The target is histone H1 from Lentisphaerota: MGTGRTLNKKPRTRPVKSEGDRKRRQKTQAKRLVALGMDGAIVGKMTAGAVRTALKRPAKVKKASAAKTAAAG

The starting antibody Fv, with VH and VL each numbered sequentially, is: VH: EVQLVQSGAEVKKPGESLKISCKGSGYTSTEFDDGWVRQMPGKGLEWMGDIWLVDDDIYYSEKFKVQVTISADKSISTAYLQWSSLKASDTAMYYCAREEADGDVLDTYWGQGTLVTVSS VL: DIVMTQTPLSLSVTPGQPASISCRSSQSVLNVLGDDDLHWYLQKPGQSPQLLIYEASNRAEGVPDRFSGSGSGTDFTLKISRVEAEDVGVYYCMQDHDGSITFGQGTKVEIK

The two are predicted to dock like this:
């Protein structure tokens, strides 16, 4: 018999997201974009929204990043 | 082929809760970006927000941020739009749309729409 | 938010004649990859919206070549070289540049 008395309940109303939550999400998404090959300095200057938009097209990011690396080498 | 099927039309009273759904079939990818769009009667399209199904990352339009909740169940390829307390001004057609982000081209799919009518 | 302004808001066209719709964004939608985050949708009467053009100038799958998109930055144009009866509906430009999506007001295209 497993009662869930210690399990939390979801809030009835959705709280406004804190600044800390936004920063953490932005960091995770920025890391994903760098992992796809985008320059970390460029990603560091992008807005959170721009990072999210770029992450919608991962194959395009990989292609563009590969072309840039080849041109630089 | 990917198809999006939305839950059926709803007739509700102000103050009632509601959760509508958008189920995908065909190719199943956890990298879909499921968005919700409102169209009030006789009006244009308004983006409400979206959820990235791979990690439940949610982005809301500022206009809708505190009015609705977006969620998903990846195991059944289903996204949800939810109100805790409907208003008459929520009367509209609601579309889901998904983008498949796996190639060089943009693939976008739209559900058939869910008509929500809220009246006294 | 980036405001998308379409002109005209209504267009009445003789079948077989060209049509042109303008969309202007309040800020540049050119992204760091060199693509414009500007897309065109058609909503035919009683139907869901459908993608016509993505990233300013690329036709979506199955879209006839009489549809073309052009422009960059803040000024964009959708052209229909020969309007057909099936092209009736409301055309929307849409931007997804900065995570926030906005649509233009729509341009209703009718046959006269």
């Amino acid at each position: 018999m497993g009662t869930g008395r210690t399990l939390n309940k979801k809030p009835r109303t959705r709280p406004v997201k804190s600044e800390g939550d936004r920063k953490r999400r932005q960091k995770t998404q920025a890391k994903r974009l760098v992992a796809l090959g985008m320059d970390g300095a460029i990603v560091g200057k992008m807005t959170a929204g721009a990072v999210r938009t770029a992450l919608k097209r991962p194959a395009k990011v990989k292609k563009a990043s590969a072309a840039k690396t080849a041109a630089a080498g | 082929e990917v198809q999006l099927v939305q839950s059926g039309a709803e007739v509700k009273k102000p103050g009632e809760s509601l959760k509508i759904s958008c189920k995908g079939s065909g190719y199943t990818s956890t990298e879909f970006d499921d968005g919700w769009v409102r169209q009030m009667p006789g009006k244009g399209l308004e983006w409400m927000g979206d959820i990235w199904l791979v990690d439940d990352d949610i982005y809301y339009s500022e206009k809708f941020k505190v009015q609705v909740t977006i969620s998903a169940d990846k195991s059944i390829s289903t996204a949800y739009l939810q109100w805790s307390s409907l208003k008459a001004s929520d009367t509209a057609m609601y579309y889901c749309a998904r983008e498949e982000a796996d190639g060089d081209v943009l693939d976008t799919y739209w559900g058939q729409g869910t008509l929500v009518t809220v009246s006294s | 938010d980036i405001v998308m302004t379409q002109t005209p808001l209504s267009l009445s066209v003789t079948p077989g004649q060209p049509a042109s719709i303008s969309c202007r964004s309040s800020q540049s939608v050119l992204n760091v990859l060199g693509d414009d985050d500007l897309h065109w949708y058609l909503q035919k009467p009683g139907q869901s919206p459908q993608l016509l053009i993505y990233e300013a100038s690329n036709r979506a799958e199955g879209v006839p070549d009489r549809f073309s998109g052009s422009g960059s930055g803040t000024d964009f144009t959708l052209k229909i070289s020969r309007v057909e009866a099936e092209d009736v509906g409301v055309y929307y430009c849409m931007q997804d540049h900065d995570g926030s999506i906005t649509f233009g007001q729509g341009t209703k295209v009718e046959i006269k």

Every statement about binding here, whether a structure or an outcome, comes from prediction rather than measurement.

## Candidate 1

VH Asp104 forms a salt bridge with target Lys63 and a backbone hydrogen bond to Arg57. What follows from changing aspartate 104 to tryptophan?

The candidate underperforms the starting design in silico, so the start remains the parent sequence. No reliable binding pose emerges, but removing an acid from beside basic target residues is a plausible cause.

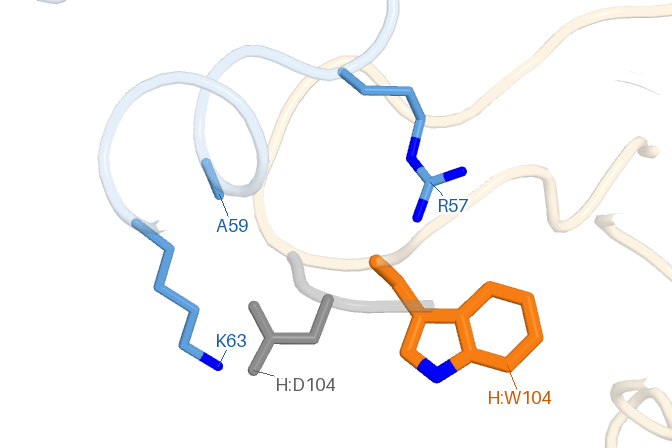
VH aspartate 104 (gray) to tryptophan (orange), overlaid on the parent pose with target Arg57, Ala59 and Lys63 (blue). The close-ups each come from a single predicted structure, whose polar contacts are dashed; the description keeps to bonds found in a majority of the models.

## Candidate 2

VH Trp52 rests against target Leu55, while VH Val54 grazes target Arg32. What happens with tryptophan 52 to glycine plus valine 54 to glutamine?

The modelled interaction gets weaker, and its geometry is uncertain. Glycine may leave target Leu55 uncovered, although either substitution could be responsible.

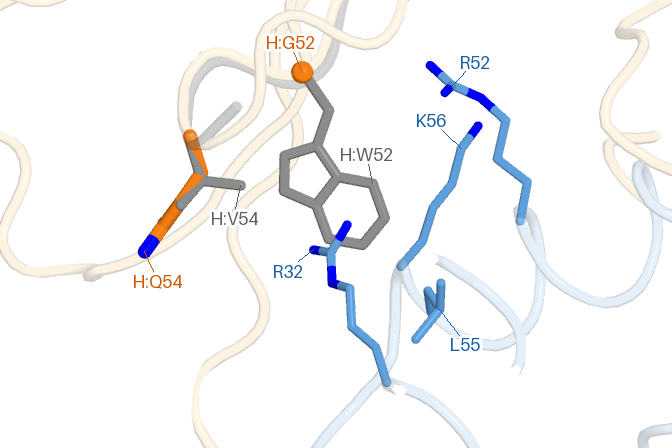
VH tryptophan 52 to glycine and valine 54 to glutamine, overlaid near target Arg32 and Leu55.

## Candidate 3

Does changing only VH tryptophan 52 to methionine, at the contact with target Leu55, help or hurt?

It brings a predicted gain and becomes the parent sequence. VH Met52 lies against target Arg52, Leu55 and Lys56, and VL Asp96 gains a salt bridge to target Arg57. A flexible nonpolar side chain probably fits the leucine and the hydrocarbon stems of its basic neighbours better than a rigid ring does.

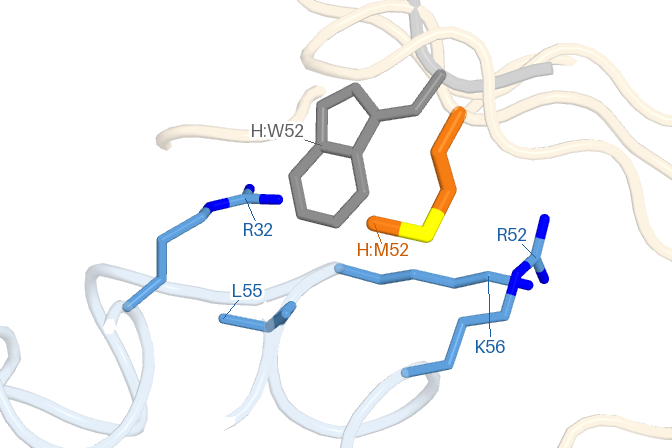
VH tryptophan 52 to methionine, with target Arg52, Leu55 and Lys56.

## Candidate 4

VL Asp98 hydrogen-bonds to target Thr47 and the backbone of Ala50. How does aspartate 98 to serine fare?

The predicted loss is large. Serine only brushes target Gly49 and Thr53, and is probably too short to replace the carboxylate's hydrogen bonds. VH Met52 also loses target Lys56 and VL Asp96 loses target Arg57, although VH Asp33 gains a salt bridge to that lysine.

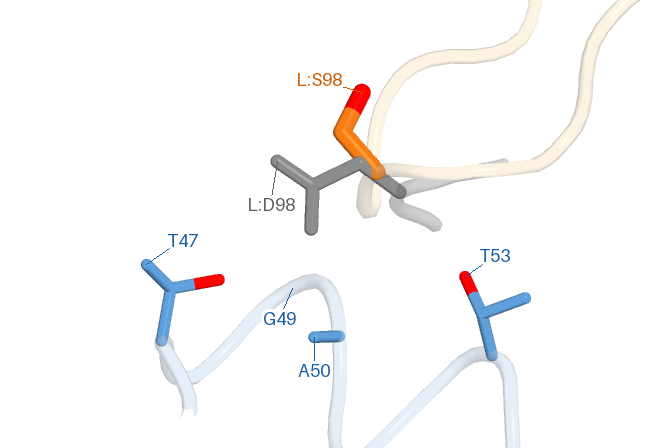
VL aspartate 98 to serine, with target Thr47, Gly49, Ala50 and Thr53.

## Candidate 5

VH Ile51 skims target Arg52, VH Met52 covers the patch around target Leu55, and VL Asp98 bonds to target Thr47 and Ala50. What comes of combining isoleucine 51 to tyrosine, methionine 52 to glutamate and aspartate 98 to histidine?

The candidate underperforms sharply in silico, with no dependable pose. Losing both nonpolar packing and the aspartate's hydrogen bonds may explain it, but the effects cannot be separated.

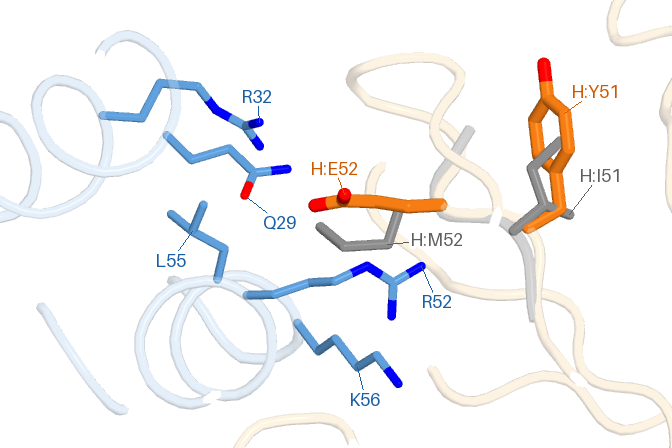
VH methionine 52 to glutamate and isoleucine 51 to tyrosine, overlaid near target Arg52, Leu55 and Lys56.

## Candidate 6

VH Ala101 lightly contacts target Lys56 and Arg57, VH Leu106 leans on that arginine, and VL Val29 has no consistent target contact. What is the effect of alanine 101 to serine, leucine 106 to glutamate and valine 29 to isoleucine?

The prediction is about level, and the parent sequence stays. The serine grazes target Pro58, while the other new residues find no steady partner. VH Asp104 now meets target Arg57 and Lys60, and VL Asp37 pairs with the arginine, perhaps offsetting the lost leucine contact.

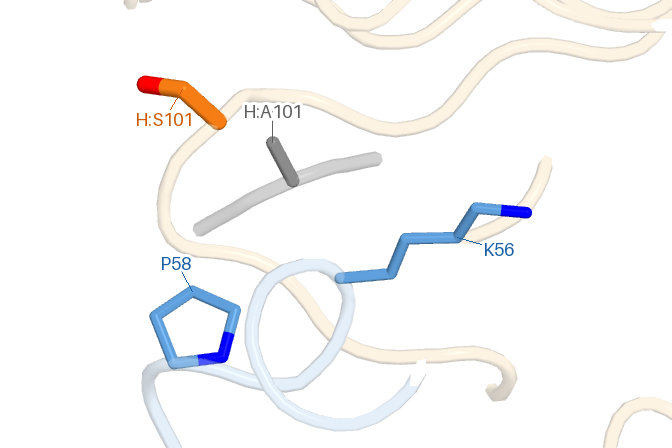
VH alanine 101 to serine, with target Lys56 and Pro58.

## Candidate 7

VH Met52 lies across target Arg52, Leu55 and Lys56, and VH Ala101 just reaches target Lys56 and Arg57. How do methionine 52 to aspartate and alanine 101 to isoleucine perform together?

The modelled interaction gets much weaker, and the antibody cannot be placed reliably. Despite the nearby positive charges, VH position 52 may need nonpolar packing more than an acid, though the bulkier isoleucine could also contribute.

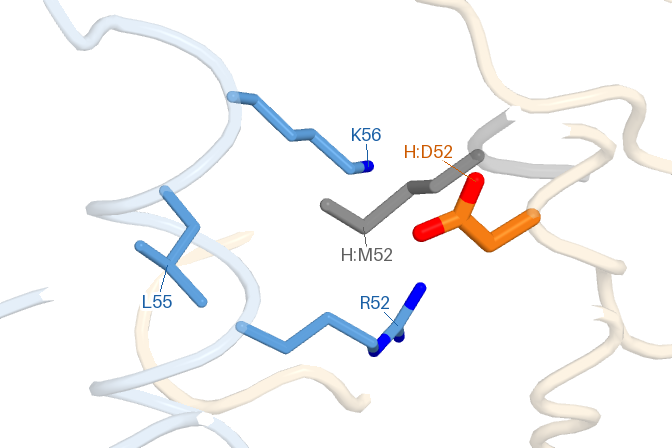
VH methionine 52 to aspartate, with target Arg52, Leu55 and Lys56.

## Candidate 8

In the parent sequence, VH Asp104 only grazes target Lys63, while VL Asp98 bonds to target Thr47 and Ala50. What about aspartate 104 to isoleucine with aspartate 98 to proline?

A large predicted loss follows, without a trustworthy pose. Neither new side chain can form hydrogen bonds, and proline may also distort the VL loop.

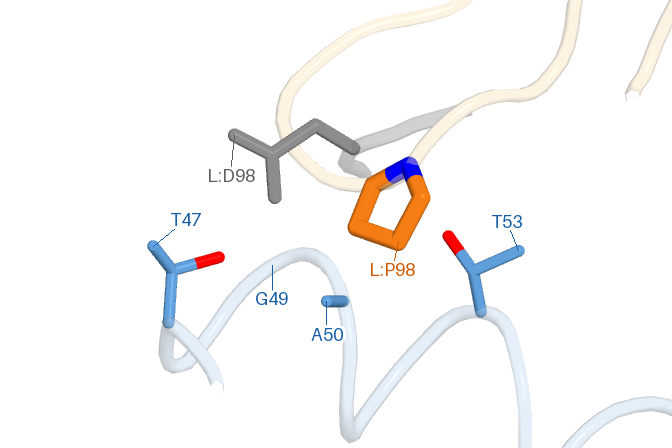
VL aspartate 98 to proline, overlaid near target Thr47, Gly49 and Ala50.

## Candidate 9

VH Glu100 has no steady target partner, VH Asp104 skims target Lys63, and the VL Gly99 backbone hydrogen-bonds to target Gly49 and Thr53. Where do glutamate 100 to aspartate, aspartate 104 to serine and glycine 99 to glutamate lead?

This combination underperforms by a wide margin in silico, and its contacts are unresolved. One possibility is that a side chain in place of glycine obstructs the close approach of the backbones.

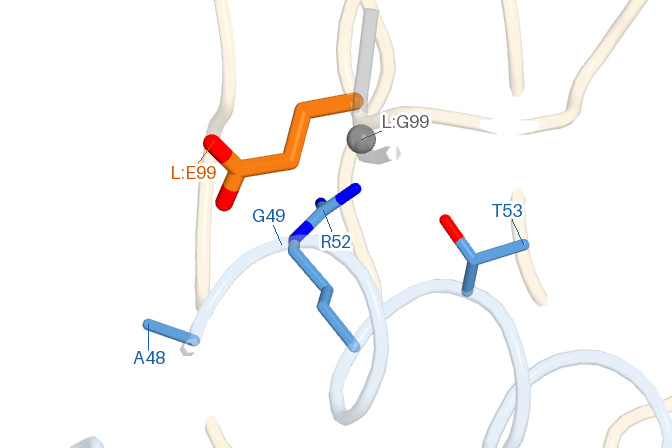
VL glycine 99 to glutamate, with target Gly49, Arg52 and Thr53.

## Candidate 10

VH Val54 makes glancing contact with target Arg32, as VH Ala101 does with target Lys56 and Arg57. What results from valine 54 to isoleucine and alanine 101 to serine?

The modelled interaction gets stronger, and both substitutions enter the parent sequence. The isoleucine settles against target Arg32 and the serine against target Arg57, although VH Met52 loses target Lys56. Closer packing on the arginines is the likely benefit, but neither substitution is tested alone.

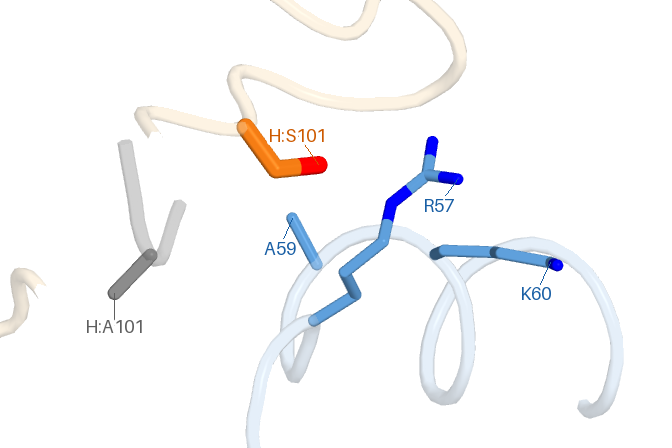
VH alanine 101 to serine, overlaid on the new pose with target Arg57, Ala59 and Lys60.

## Candidate 11

VH Asp33 rests on target Lys56, while VH Asp55 and Asp104 form salt bridges with target Arg32 and Lys63, respectively. How does the design respond to aspartate 33 to glutamate, aspartate 55 to glutamine and aspartate 104 to proline?

It suffers a large predicted loss and yields no credible pose. Removing acids that pair with this basic surface is a reasonable suspect, as is proline's constraint on the loop.

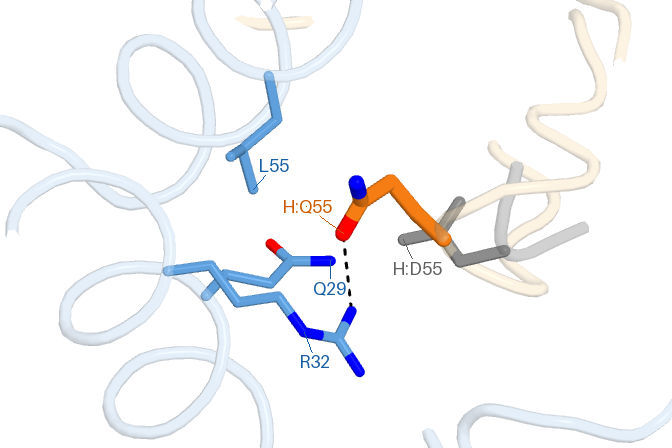
VH aspartate 55 to glutamine, with target Gln29, Arg32 and Leu55.

## Candidate 12

VH Tyr59 lies against target Arg52, and VL Asp98 and Gly99 hydrogen-bond to the target stretch from Thr47 to Thr53. What do tyrosine 59 to glutamine, aspartate 98 to alanine and glycine 99 to asparagine do?

The modelled interaction becomes far weaker, leaving the arrangement uncertain. Alanine cannot reproduce the aspartate's hydrogen bonds, which fits candidate 4, but the other substitutions may add to the loss.

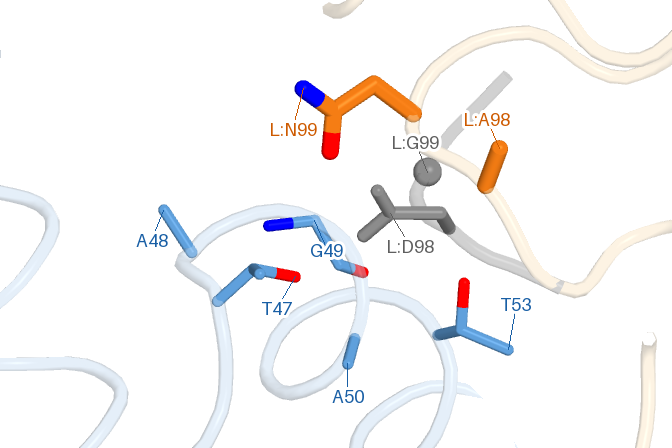
VL glycine 99 to asparagine and aspartate 98 to alanine, overlaid near target Thr47, Gly49 and Thr53.

## Candidate 13

VH Asp57 forms salt bridges with target Arg25 and Arg52 and hydrogen bonds with Gln29 and Arg52, while VL framework residue Tyr54 brushes target Arg57. What is the outcome of aspartate 57 to glutamate with tyrosine 54 to aspartate?

The pair underperforms heavily in silico. The glutamate keeps the hydrogen bonds but loses the salt bridges, while VL Asp54 gains one with target Arg57. This suggests that an acid's exact reach matters, and that pairing elsewhere need not compensate.

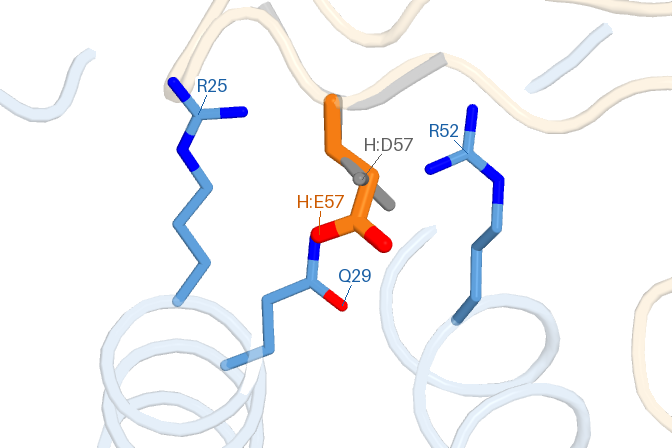
VH aspartate 57 to glutamate, overlaid on the new pose with target Arg25, Gln29 and Arg52.

## Candidate 14

VH Gly103 skirts target Arg57, Ala59 and Lys60, and VL Ile101 just reaches target Lys56. How does glycine 103 to aspartate plus isoleucine 101 to tyrosine compare with the parent sequence?

Predicted binding is essentially unchanged, so neither is kept. The aspartate stays peripheral, the tyrosine hydrogen-bonds to target Lys56, and VH Met52 and VL Leu33 gain packing on target Lys56 and Lys60, respectively. These contacts do not explain the lack of gain.

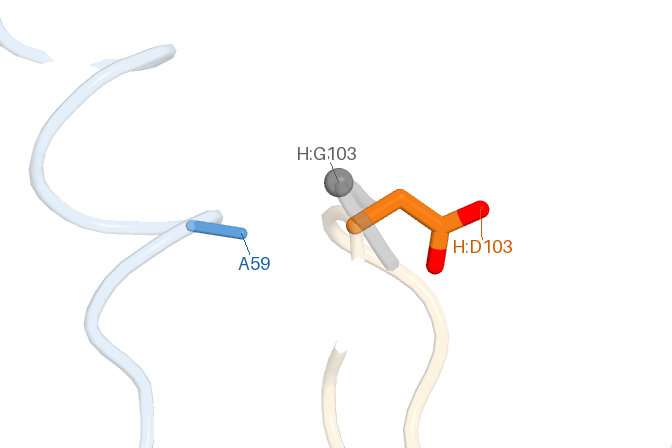
VH glycine 103 to aspartate, with target Ala59.

## Candidate 15

VH Glu100 makes no lasting contact with the target. What does glutamate 100 to tyrosine do?

The result is a tie in silico, and the parent sequence stands. Tyrosine also lacks a steady contact. Target Arg57 trades its salt bridge with VL Glu55 for one with VH Glu99, plausibly an even exchange.

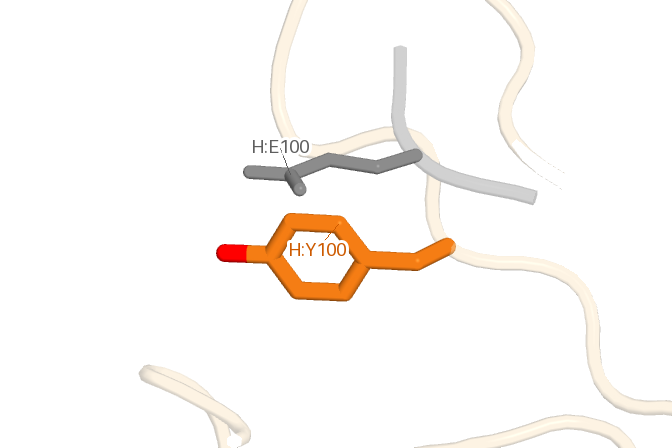
VH glutamate 100 to tyrosine, with no target residue close enough to draw.

## Candidate 16

VH Asp33 contacts target Lys56, VH Glu100 has no steady partner, and VH Leu106 rests on target Arg57. What happens with aspartate 33 to valine, glutamate 100 to tyrosine and leucine 106 to lysine?

The candidate outperforms the parent sequence in silico and replaces it. Of the new residues, only valine steadily touches the target, at Lys56, where VH Met52 rejoins it. VH Asp55 gains a salt bridge to target Arg25, VH Asp104 loses target Lys63, and target Arg57 again switches to VH Glu99. Since the tyrosine alone is neutral, the gain probably involves the valine, the lysine or the combination.

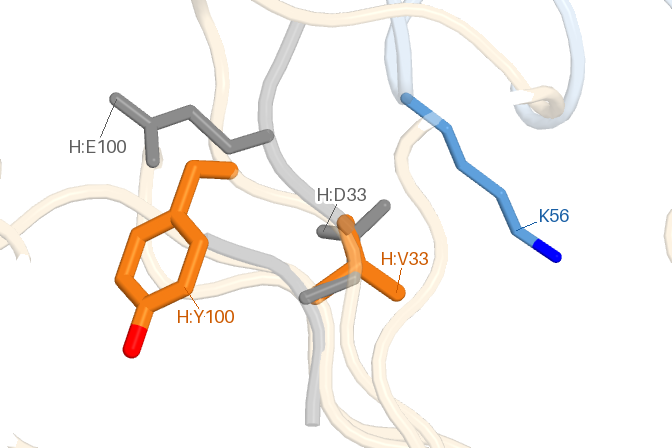
VH aspartate 33 to valine and glutamate 100 to tyrosine, with target Lys56.

## Candidate 17

VH Glu99 now forms a salt bridge with target Arg57. How does glutamate 99 to glutamine fare?

The modelled interaction holds about steady, and the parent sequence keeps glutamate. Glutamine hydrogen-bonds to the same arginine, suggesting that a neutral polar partner suffices here.

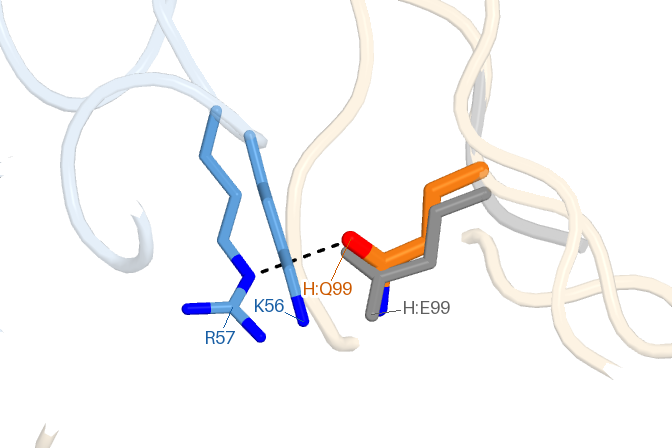
VH glutamate 99 to glutamine, with target Lys56 and Arg57.

## Candidate 18

VH Asp104 now pairs with target Lys60, and the VL Gly99 backbone bonds to target Gly49 and Thr53. What follows from aspartate 104 to tryptophan with glycine 99 to glutamine?

The predicted loss is large. Tryptophan lies against target Lys60 and Lys63 without a salt bridge, and glutamine keeps the bond to target Thr53 but not to Gly49. Hydrogen bonds from VH Ser101 to target Ala59 and from VL Asp98 to target Ala50 also disappear, suggesting that both loops fit less well.

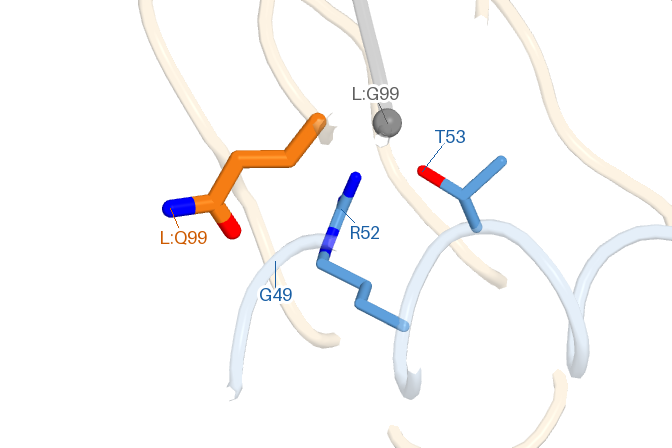
VL glycine 99 to glutamine, with target Gly49, Arg52 and Thr53.

## What the predictions favor

Candidate 16 is the best design overall and far outperforms the start in silico, with moderate confidence in its modelled interface. It carries VH Val33, Met52, Ile54, Tyr100, Ser101 and Lys106, with VL unchanged.

Its sequence is: VH: EVQLVQSGAEVKKPGESLKISCKGSGYTSTEFVDGWVRQMPGKGLEWMGDIMLIDDDIYYSEKFKVQVTISADKSISTAYLQWSSLKASDTAMYYCAREYSDGDVKDTYWGQGTLVTVSS VL: DIVMTQTPLSLSVTPGQPASISCRSSQSVLNVLGDDDLHWYLQKPGQSPQLLIYEASNRAEGVPDRFSGSGSGTDFTLKISRVEAEDVGVYYCMQDHDGSITFGQGTKVEIK

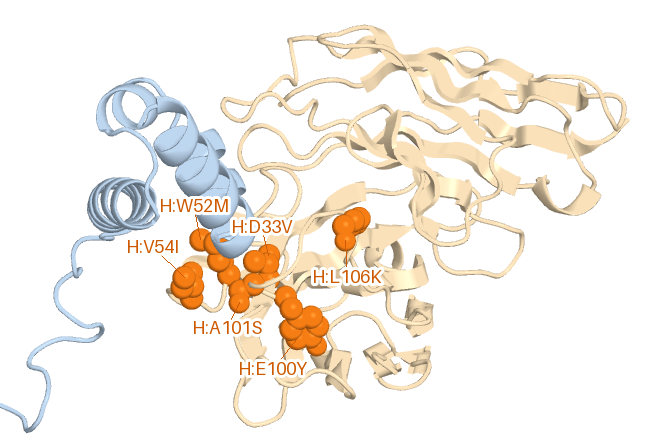
The final complex, with the target pale blue, the binder pale orange and side chains that differ from the start as orange spheres.

The predictions favor well-placed acids facing this basic target. VH Asp50, Asp55 and Asp57 collectively engage target Arg25, Arg32, Arg52 and Lys56. VH Asp104, VL Asp35 and VL Glu55 surround target Lys60, while VL Asp96 and VH Glu99 meet target Arg57, with glutamine tolerated at the VH site.

Nonpolar packing complements the charges. Flexible methionine is preferred at VH position 52, flanked by VH Val33 on target Lys56 and VH Tyr59 on target Arg52, while VL Val32 covers target Met38, Ile42 and Met46. Against target Thr47 to Thr53, the predictions favor VL Asp98 for its hydrogen bonds and VL Gly99, probably for its small size.

They argue most directly against serine at VL position 98 and tryptophan at VH position 104. Combined substitutions also caution against glycine or an acid at VH position 52, a longer acid at VH position 57, and adding a side chain at VL position 99.